# A helical minibinder against a phage virion morphogenesis protein

The starting design is a 76-residue minibinder that lays two helices against its target, a phage virion morphogenesis protein from Neisseriaceae, or possibly one domain of that protein. All structures and outcomes here are computed by a model, and none has been measured.

Target sequence: MLTITSDDLGNVGQALRQLSGSLKNTRPLMRGIATLLENSTRKRFETKTAPDGSRWANWTPSTQRAYAKPIYRQRNKKRYVAALKPRSKERLMRDSSRLLRSLTRHATANLAQVGTNVVYAPHHQFGTKRMVARPMFGLSAQDSADIVDLLHDFVREQWEQS

Starting design: NKKVKEALIKIYLAFAAQFLAKIKKEKKKGKKKLSPPHRRPIRKFKKFLRPYVSKDGNSEGVKEAKKFLKEFEKLE

Co-folded model of the target and the binder:
């Protein structure tokens, strides 16, 4: 399973882990954050945008050629690359759809995550020498604002009950 | 209960710290203005922290909250 959490949640996650034994009902907050992350991540496949708001690269002919595999031929006992077999646009779209369907969320009292166990997810997220990154995991500015809303509601409710 | 409130403020301040670090990182990259979604969280942090520090104890939470309020005022 590939689990990718935002660096923006690192310090918060540590604080929640340290304090989970002292607080009641932190799990609903963490489930809310995990659901928000999953929904935001799924929406990025629809809008084809990264967490920073930039658009993903289209599946252009150059992208299809970057994934291409060589087709070798022999001429006069010399071997040469006769062609590059581009991966079909349909294959690339199918791989992206499988990645979308594989998204899962996970929450504990002190952790909220969205992730996937699809082996090519890191290539989508970070790119390769041959493929431009199409980041899906991360906190957008809107995600950060929505998390603060959830946190604010949680803190206010607990504060008033104490 | 005092222990619950101390835990809650620690979580809230950890969120504030992480959020402030993200904004400073963006400004270091040469961005001229705050991204529009960032304005709402700043207002929410300030709205919660101001009454908290006004009840003024000398706790570490109050001292840290005062520091964040000063930092957030500079951003607006």
């Amino acid at each position: 399973m590939l689990t990718i959490t935002s660096d923006d949640l690192g310090n918060v996650g540590q604080a929640l882990r340290q304090l989970s034994g002292s607080l009641k009902n932190t799990r609903p907050l963490m489930r809310g954050i995990a659901t928000l992350l999953e929904n935001s991540t799924r929406k990025r496949f629809e809008t084809k945008t990264a967490p920073d708001g930039s658009r993903w690269a289209n599946w252009t002919p150059s992208t299809q050629r970057a994934y291409a595999k060589p087709i070798y031929r022999q001429r006069n006992k010399k071997r040469y690359v006769a062609a590059l077999k581009p991966r079909s646009k349909e294959r690339l779209m199918r791989d992206s759809s499988r990645l979308l369907r594989s998204l899962t969320r996970h929450a504990t009292a002190n952790l909220a995550q969205v992730g996937t166990n699809v082996v090519y997810a890191p290539h989508h997220q970070f790119g390769t020498k041959r493929m431009v990154a199409r980041p899906m995991f991360g906190l957008s500015a809107q995600d950060s604002a929505d998390i603060v809303d959830l946190l604010h509601d949680f803190v206010r409710e607990q504060w008033e009950q104490s | 209960n005092k222990k619950v409130k101390e835990a809650l403020i620690k979580i809230y301040l950890a969120f504030a710290a992480q959020f402030l670090a993200k904004i400073k990182k963006e400004k270091k990259k040469g961005k001229k203005k705050l991204s529009p979604p960032h304005r709402r969280p700043i207002r929410k942090f300030k709205k919660f922290l101001r009454p908290y520090v006004s009840k003024d104890g000398n706790s570490e939470g109050v001292k840290e909250a005062k520091k964040f309020l000063k930092e957030f005022e500079k951003l607006e």

On binder helix 1, Leu8, Ile11, Tyr12 and Phe15 cover a largely nonpolar surface that includes target Val12, Leu19, Leu23, Leu151 and Val155. On helix 2, Arg40 and Lys44 form salt bridges with target Asp149, while Phe48 and Tyr52 lean on target Trp159.

Each round makes several mutations in the reference, the best design so far. Residues belong to the binder unless marked as the target's.

## The flanks of the two helices

Round 1 changes Ala7 to Gln, Phe45 to Trp and Tyr52 to Pro. Predicted affinity falls sharply, and the model cannot place the binder with confidence. In the reference, Ala7 only grazes target Ser22 and Leu23, Phe45 rests on target Val148, and Tyr52 meets target Trp159. Proline removes that aromatic contact and tends to break helices, making it a plausible but unproven culprit.

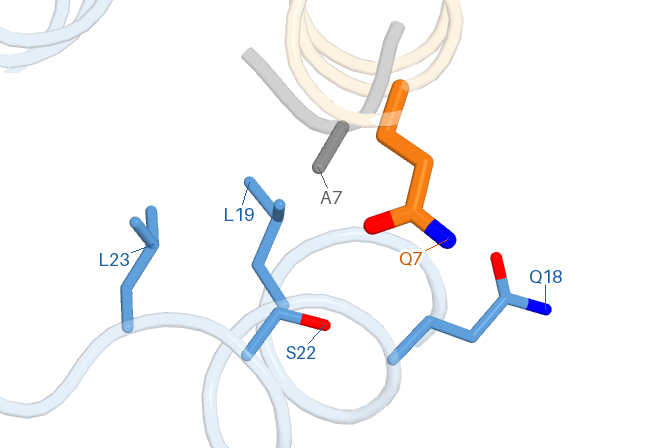
Ala7 to Gln near target Leu19, Ser22 and Leu23, with the old side chain gray, the new one orange and target residues blue. Throughout, dashed lines are the polar contacts of just the one model drawn; the text follows the consensus of the predictions, so the two can differ.

Round 2 makes Ile11 to Met, Lys22 to Gln and Lys44 to Gly. Predicted affinity holds about level, so the reference stays. Methionine gives up target Leu23 but keeps Leu19 and reaches Ala15, Leu16, Leu151 and Phe154 of the target. Gln22 preserves the hydrogen bond to target Ser144, whereas Gly44 forfeits the salt bridge to target Asp149. Added nonpolar packing may offset the lost charge pair.

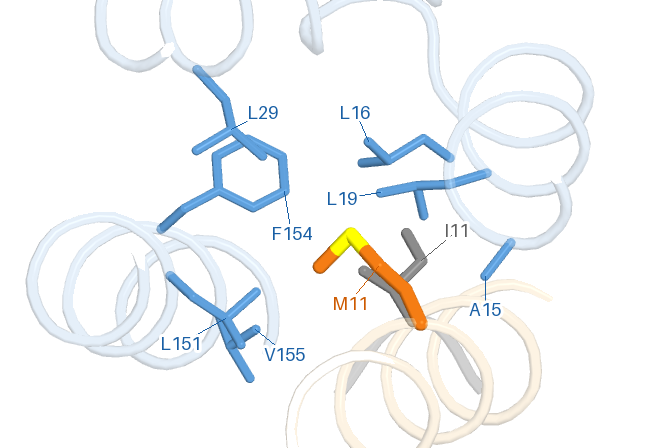
Ile11 to Met among target Ala15, Leu16, Leu19, Leu151 and Phe154.

Round 3 combines Asn1 to Thr, Lys5 to Phe and Ala7 to Phe. Predicted affinity drops steeply, with no dependable pose. Asn1 and Ala7 had hardly engaged the target, while Lys5 lay against target Trp159 and Ser162. A rigid ring may fit there less well than flexible lysine, although no new contacts are available to show it.

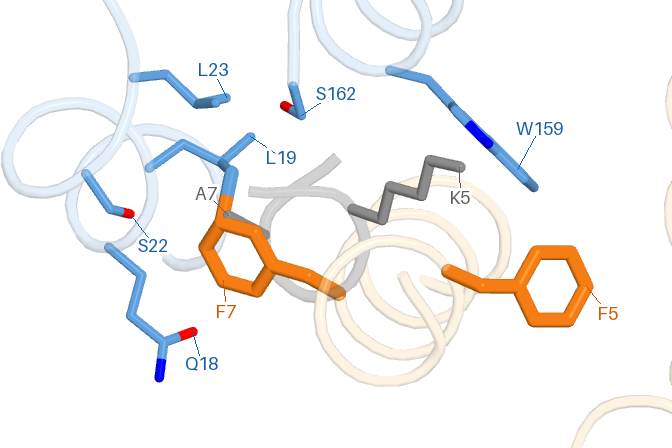
Ala7 to Phe and Lys5 to Phe, with target Leu19, Ser22, Leu23, Trp159 and Ser162.

In round 4, Phe19 to Ile accompanies Phe45 to Tyr and Tyr52 to Val. The fall in predicted affinity is large, and the binder's position becomes uncertain. Phe19 only brushed target Ser144, but the other two rings covered target Val148 and Trp159. Tyrosine brings a hydroxyl to a nonpolar contact, and valine has much less reach than the ring it replaces. Either could contribute.

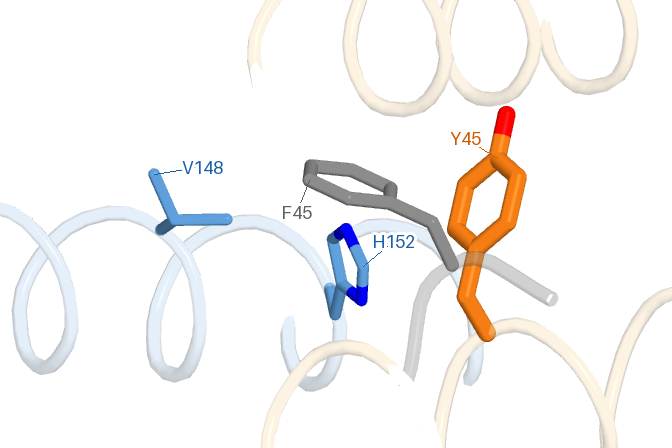
Phe45 to Tyr beside target Val148 and His152.

## The surface around target His152 and Val155

Round 5 tests Tyr12 to Gln, Pro37 to Asn and Tyr52 to Phe. Predicted affinity falls far, and no reliable complex emerges. Pro37 had touched target Ala141, and the change at 52 keeps a ring available for target Trp159. Losing the broad face of Tyr12, which covered target His152 and Val155, is one possible cause.

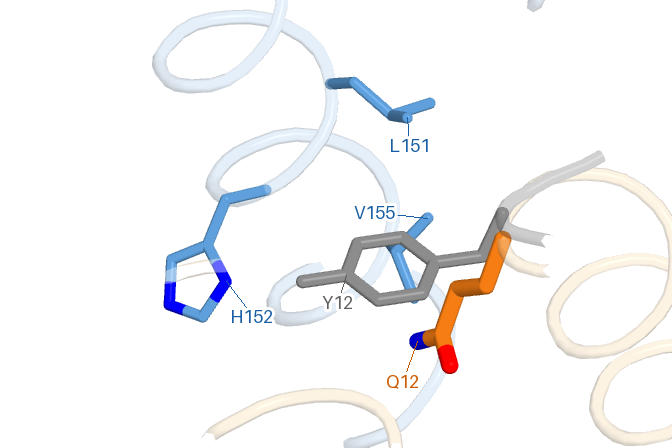
Tyr12 to Gln, overlaid on the reference pose, with target Leu151, His152 and Val155.

Round 6 brings Leu8 to Val, Tyr12 to Trp and Phe48 to Asp. Predicted affinity plunges, leaving the pose unresolved. All three original residues touched target Val155, and Leu8 also reached target Leu23, Gln158 and Trp159. Shortening one, enlarging another and charging the third probably disrupts this shared nonpolar patch.

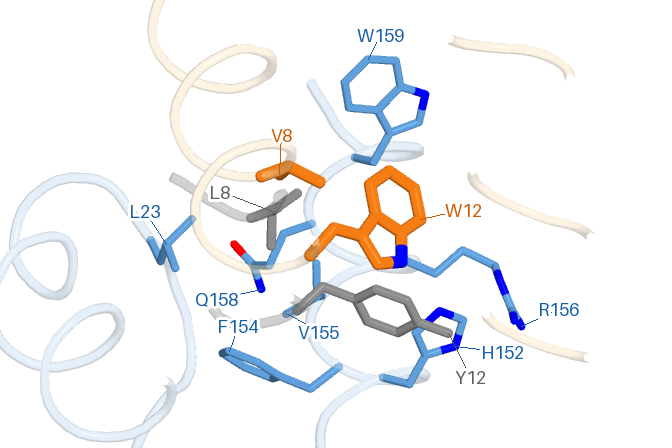
Leu8 to Val and Tyr12 to Trp, with target Leu23, His152, Val155 and Trp159.

Round 7 introduces Val4 to Gln, Lys5 to Tyr and Tyr12 to Ile. Predicted affinity falls heavily, and the model settles on no trustworthy arrangement. Val4 and Lys5 had rested on target Ser162, at the chain's end. This variant shares a ring at position 5 with round 3 and the loss of a ring at 12 with round 5, so it cannot separate those explanations.

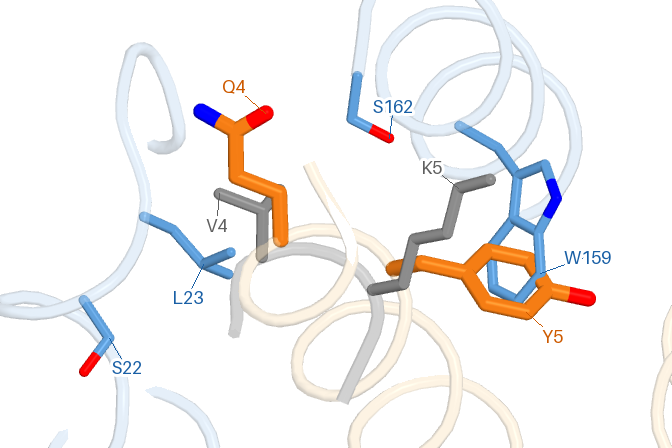
Val4 to Gln and Lys5 to Tyr, overlaid on the reference pose, with target Ser22, Leu23, Trp159 and Ser162.

Round 8 changes Tyr12 to Phe, Phe15 to Leu and Gln18 to Gly. Predicted affinity falls. Phe12 still covers target His152 and Val155, and Leu15 keeps target Leu151 while trading target Val12 for Ala15. Gly18 loses the hydrogen bond to the backbone of target Val12 and merely skims target Asn11. That loss, along with glycine's weak preference for helices, may account for the decline.

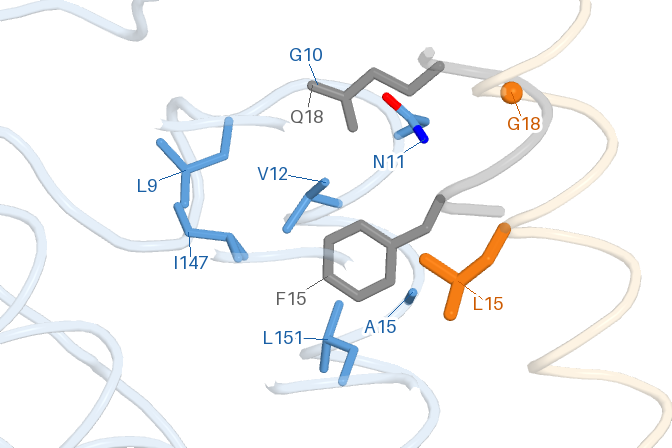
Phe15 to Leu and Gln18 to Gly, with target Asn11, Val12, Ala15 and Leu151.

Round 9 makes Tyr12 to Thr, Pro41 to Tyr and Tyr52 to Arg. Predicted affinity is much lower, and the docking is uncertain. The mutations remove rings from target His152 and Trp159 while adding one where compact Pro41 met target Ala145 and Val148. Both lost packing and crowding are possible.

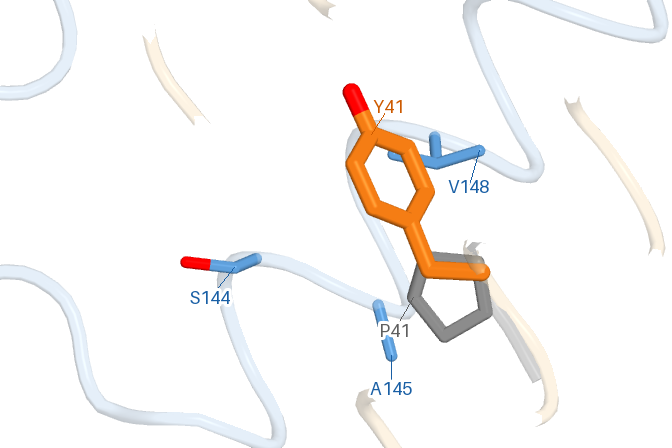
Pro41 to Tyr, overlaid on the reference pose, with target Ser144, Ala145 and Val148.

## The inward face of helix 1

Round 10 joins Leu8 to His, Phe15 to Leu and Phe48 to Val. Predicted affinity falls sharply, without a credible pose. Leu15 was compatible with docking in round 8, so suspicion rests more on positions 8 and 48. Polar histidine and short valine may be poor replacements for the side chains that enclosed target Val155 and Trp159.

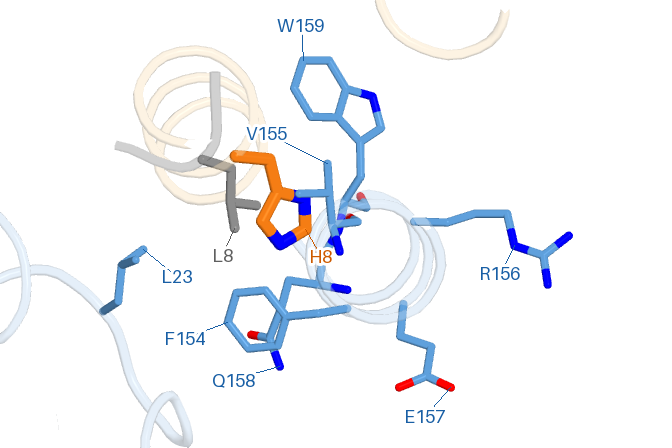
Leu8 to His, overlaid on the reference pose, with target Leu23, Val155, Gln158 and Trp159.

Round 11 tries Lys5 to Phe, Phe15 to Trp and Pro37 to Lys. A large drop in predicted affinity follows, and the binder has no well-defined placement. Tryptophan may be too bulky for the space Phe15 occupied between target Val12 and Leu151. However, the ring at 5 recurs here and the proline beside target Ala141 is gone, so the cause remains open.

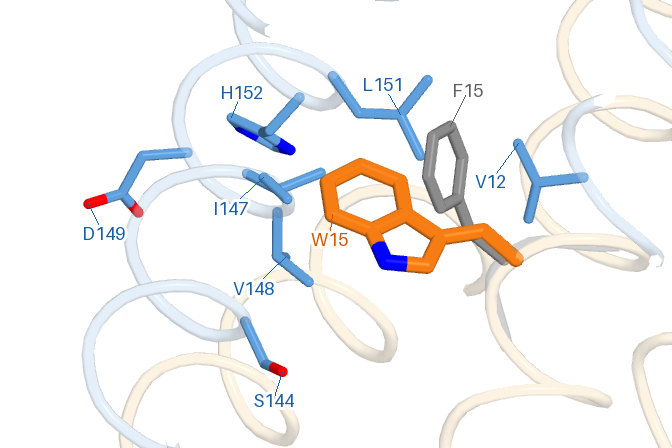
Phe15 to Trp, overlaid on the reference pose, with target Val12, Val148, Leu151 and His152.

Round 12 combines Ala7 to Phe, Lys22 to Met and Pro37 to Asn. Predicted affinity declines. Phe7 gains packing against target Gln18, Leu19 and Ser22, and Asn37 stays on target Ala141. Met22 still touches target Ser144 but no longer hydrogen bonds to it, as lysine and glutamine did. Binder Gln18 also loses its backbone partner, and Leu8 leaves target Leu23. These losses may outweigh the new ring's contribution.

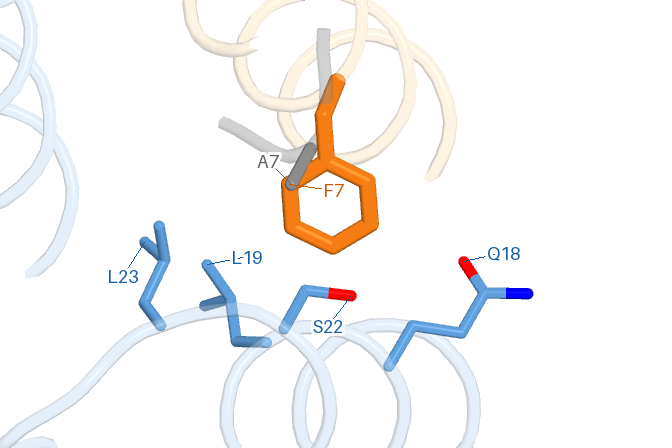
Ala7 to Phe against target Gln18, Leu19, Ser22 and Leu23.

Round 13 changes Gln18 to His, Phe45 to Leu and Tyr52 to Phe. Predicted affinity falls a long way, with no convincing pose. Histidine may not reproduce glutamine's hydrogen bond to the backbone of target Val12, and leucine offers target Val148 less surface. The old contacts do not reveal whether Tyr52's hydroxyl matters.

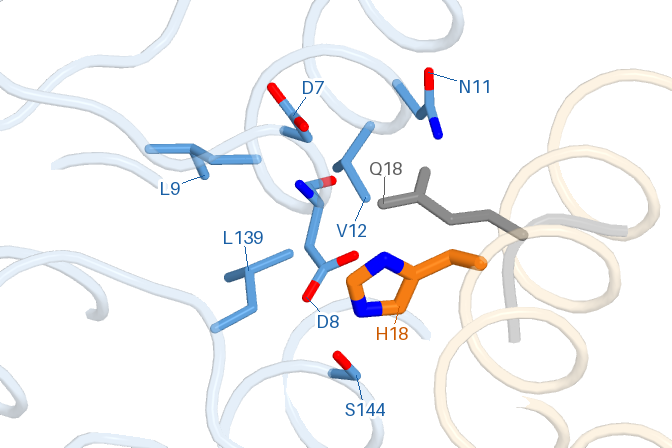
Gln18 to His near target Leu9, Asn11 and Val12.

## The region around target Val148

Round 14 makes Val4 to Lys, Phe15 to Leu and Pro41 to Ile. Predicted affinity rises, and this design becomes the reference. Lys4 keeps target Ser162 and adds a hydrogen bond to the backbone of target Ser22. Leu15 retains target Val12 and Leu151 while gaining target Val148 and His152, and Ile41 extends proline's contacts to target Asp149. Phe45 now reaches target His152, and Phe48 reaches target Arg156.

The helices seem to seat more closely, perhaps helped by replacing a helical proline. Leu15 also appeared in two poorer variants, so the credit belongs to the combination.

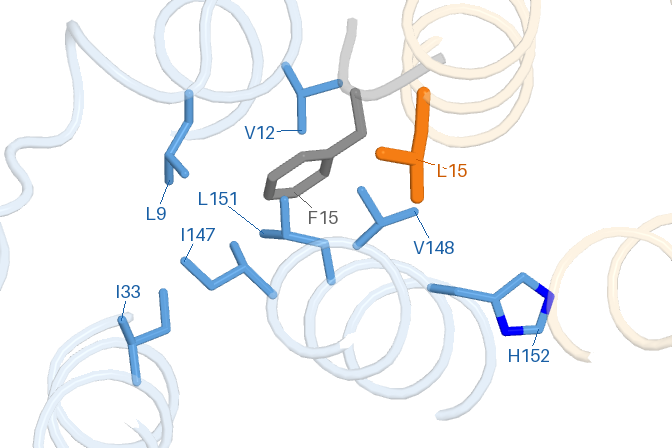
Phe15 to Leu among target Val12, Val148, Leu151 and His152.

Round 15 applies Tyr12 to Trp, Gln18 to Asp and Phe19 to Tyr. Predicted affinity falls. Trp12 adds contact with target Arg156 but loses the hydrogen bond that Tyr12 now makes to target His152. The shorter Asp18 bonds only to target Asn11, whereas glutamine also reached the backbone at target Leu9 and Val12. Tyr19 stays on target Val148, and Phe48 slips off target Arg156. The altered hydrogen bonding is a likely cost.

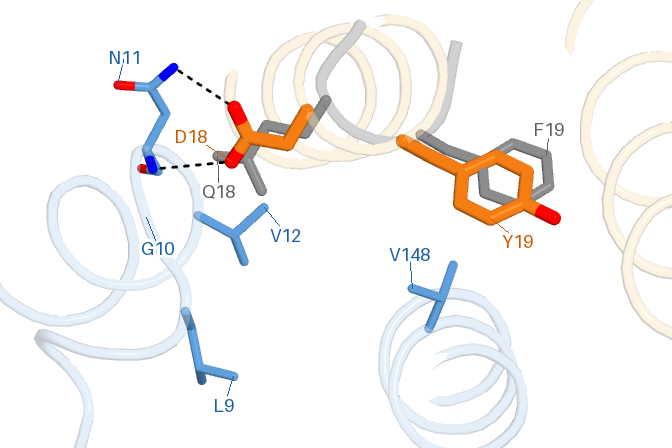
Gln18 to Asp and Phe19 to Tyr, with target Leu9, Asn11, Val12 and Val148.

## The amino-terminal end of helix 1

Round 16 introduces Lys3 to Glu, Ala7 to Phe and Asp56 to His. Predicted affinity climbs, and all three mutations are carried forward. Alanine touched only target Leu19, while Phe7 spreads across target Leu19, Ser22 and Leu23. His56, in a loop, makes a new contact with target Trp159, and position 3 has no steady partner before or after. The added packing apparently outweighs losses at Leu15, Gln18 and Ile41. Rounds 3 and 12 show that Phe7 does not guarantee a gain.

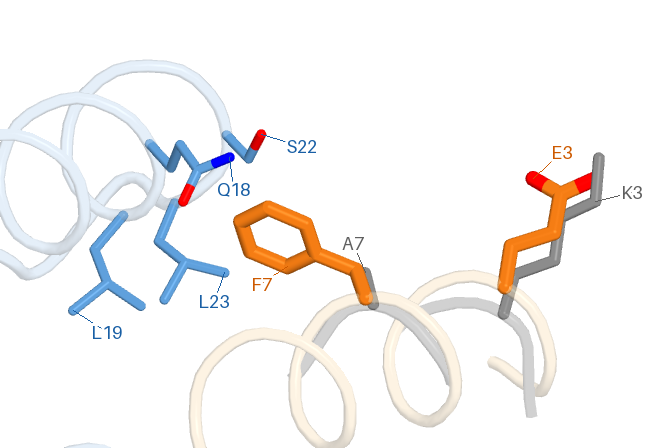
Ala7 to Phe and Lys3 to Glu, with target Gln18, Leu19, Ser22 and Leu23.

Round 17 tests Lys4 to Ala, Lys5 to Arg and Lys44 to Arg. Predicted affinity falls steeply. Ala4 nearly loses target Ser162, while Arg5 hydrogen bonds to it and stays on target Trp159. Arg44 keeps the salt bridges to target Asp149 and Asp153 but loses a backbone hydrogen bond with target His152. Phe7, Phe19 and Ile41 also shed contacts, although Pro37 and Arg40 gain some. These modest shifts do not fully explain so large a fall.

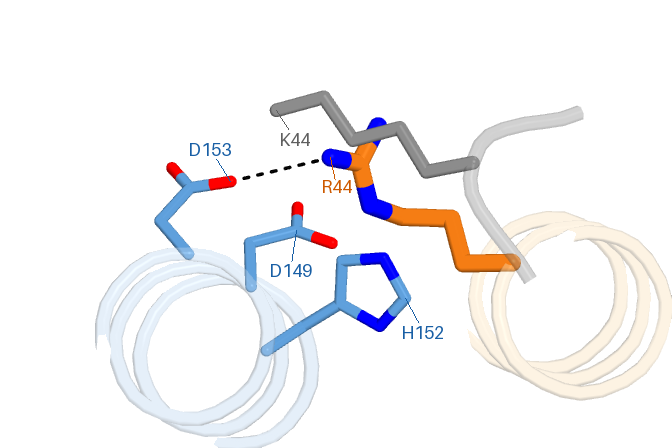
Lys44 to Arg with target Asp149, His152 and Asp153.

## The acidic patch beside helix 2

Round 18 changes Ile11 to Gln, Pro37 to Asn and Phe68 to Leu. Predicted affinity rises, making this the new reference. Gln11 keeps target Leu19 and releases target Gln18. Asn37 hydrogen bonds to target Asp146, where proline had no steady contact, and position 68 on helix 3 remains without a target partner. Leu8 regains target Leu23, and Leu15 regains target Val148 and His152. The new bond and restored packing may both help, since Asn37 made no such bond in round 12.

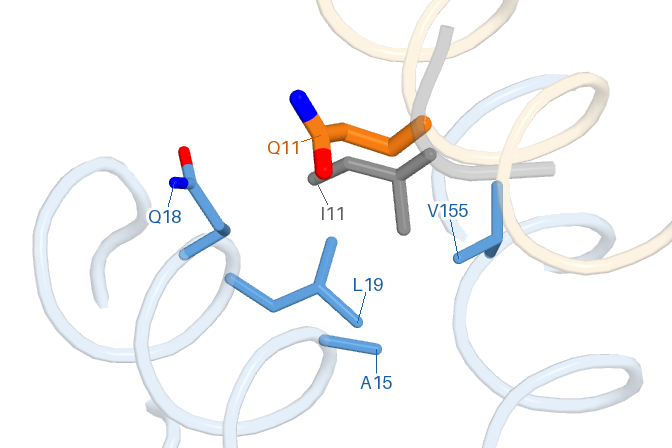
Ile11 to Gln near target Ala15, Gln18, Leu19 and Val155.

Round 19 combines Lys22 to Ser, Glu26 to Trp and Ile41 to Glu. Predicted affinity drops sharply. Ser22 loses the hydrogen bond to target Ser144, and Trp26 finds no partner where glutamate grazed target Ala141. Glu41 leaves target Ala145 and puts a negative charge beside target Asp149. Repulsion there could also explain why Asn37 loses its hydrogen bond and Leu8 and Leu15 lose packing.

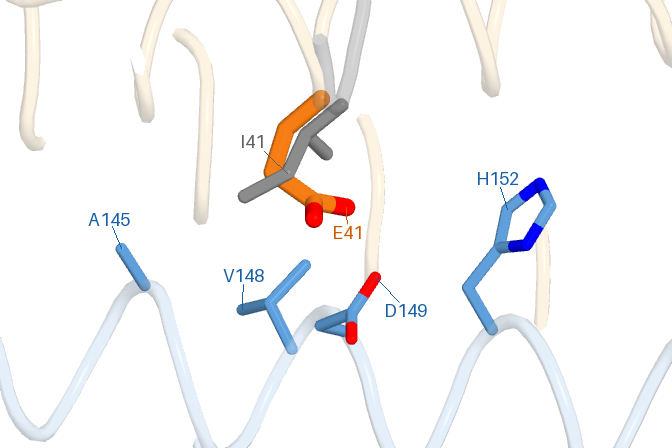
Ile41 to Glu with target Ala145, Val148, Asp149 and His152.

## The complex as a whole

The best design is that of round 18, with a confidently modelled interface and predicted affinity far above the start. It carries Lys3 to Glu, Val4 to Lys, Ala7 to Phe, Ile11 to Gln, Phe15 to Leu, Pro37 to Asn, Pro41 to Ile, Asp56 to His and Phe68 to Leu.

Final design: NKEKKEFLIKQYLALAAQFLAKIKKEKKKGKKKLSPNHRRIIRKFKKFLRPYVSKHGNSEGVKEAKKLLKEFEKLE

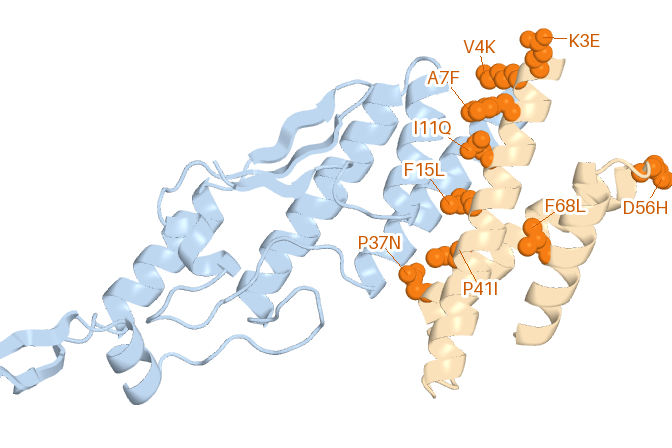
The final complex, with the target pale blue, the binder pale orange and side chains that differ from the start as orange spheres.

## What this target wants

No mutation was tested alone, so these preferences are inferences. The predictions favor a nonpolar core, with Phe7 and Leu8 around target Leu23, Leu15 on target Val148 and Leu151, and Ile41 on target Ala145. They favor aromatic side chains at 19 and 45 beside target Val148, and at 48 and 52 beside target Trp159. Tyr12 both covers target Val155 and hydrogen bonds to target His152. Position 11 is more permissive, accommodating isoleucine, methionine or glutamine.

Around this core, the predictions favor side chains that donate hydrogen bonds or carry positive charge. Lys4 reaches target Gln158 in the final complex, Lys22 bonds to target Ser144, and Asn37 bonds to target Asp146. Arg40 and Lys44 pair with target Asp149, and Lys44 also with target Asp153. Lys5 along target Trp159 and Gln18 beside target Asn11 are best retained.

The predictions weigh against negative charge at 41, rings at 5, shorter or polar side chains at 8 and 48, and losing the hydrogen bond at 22. They also counsel against replacing Tyr12, Phe45 or Tyr52, since every variant that does so has lower predicted affinity, even when the substitution looks conservative.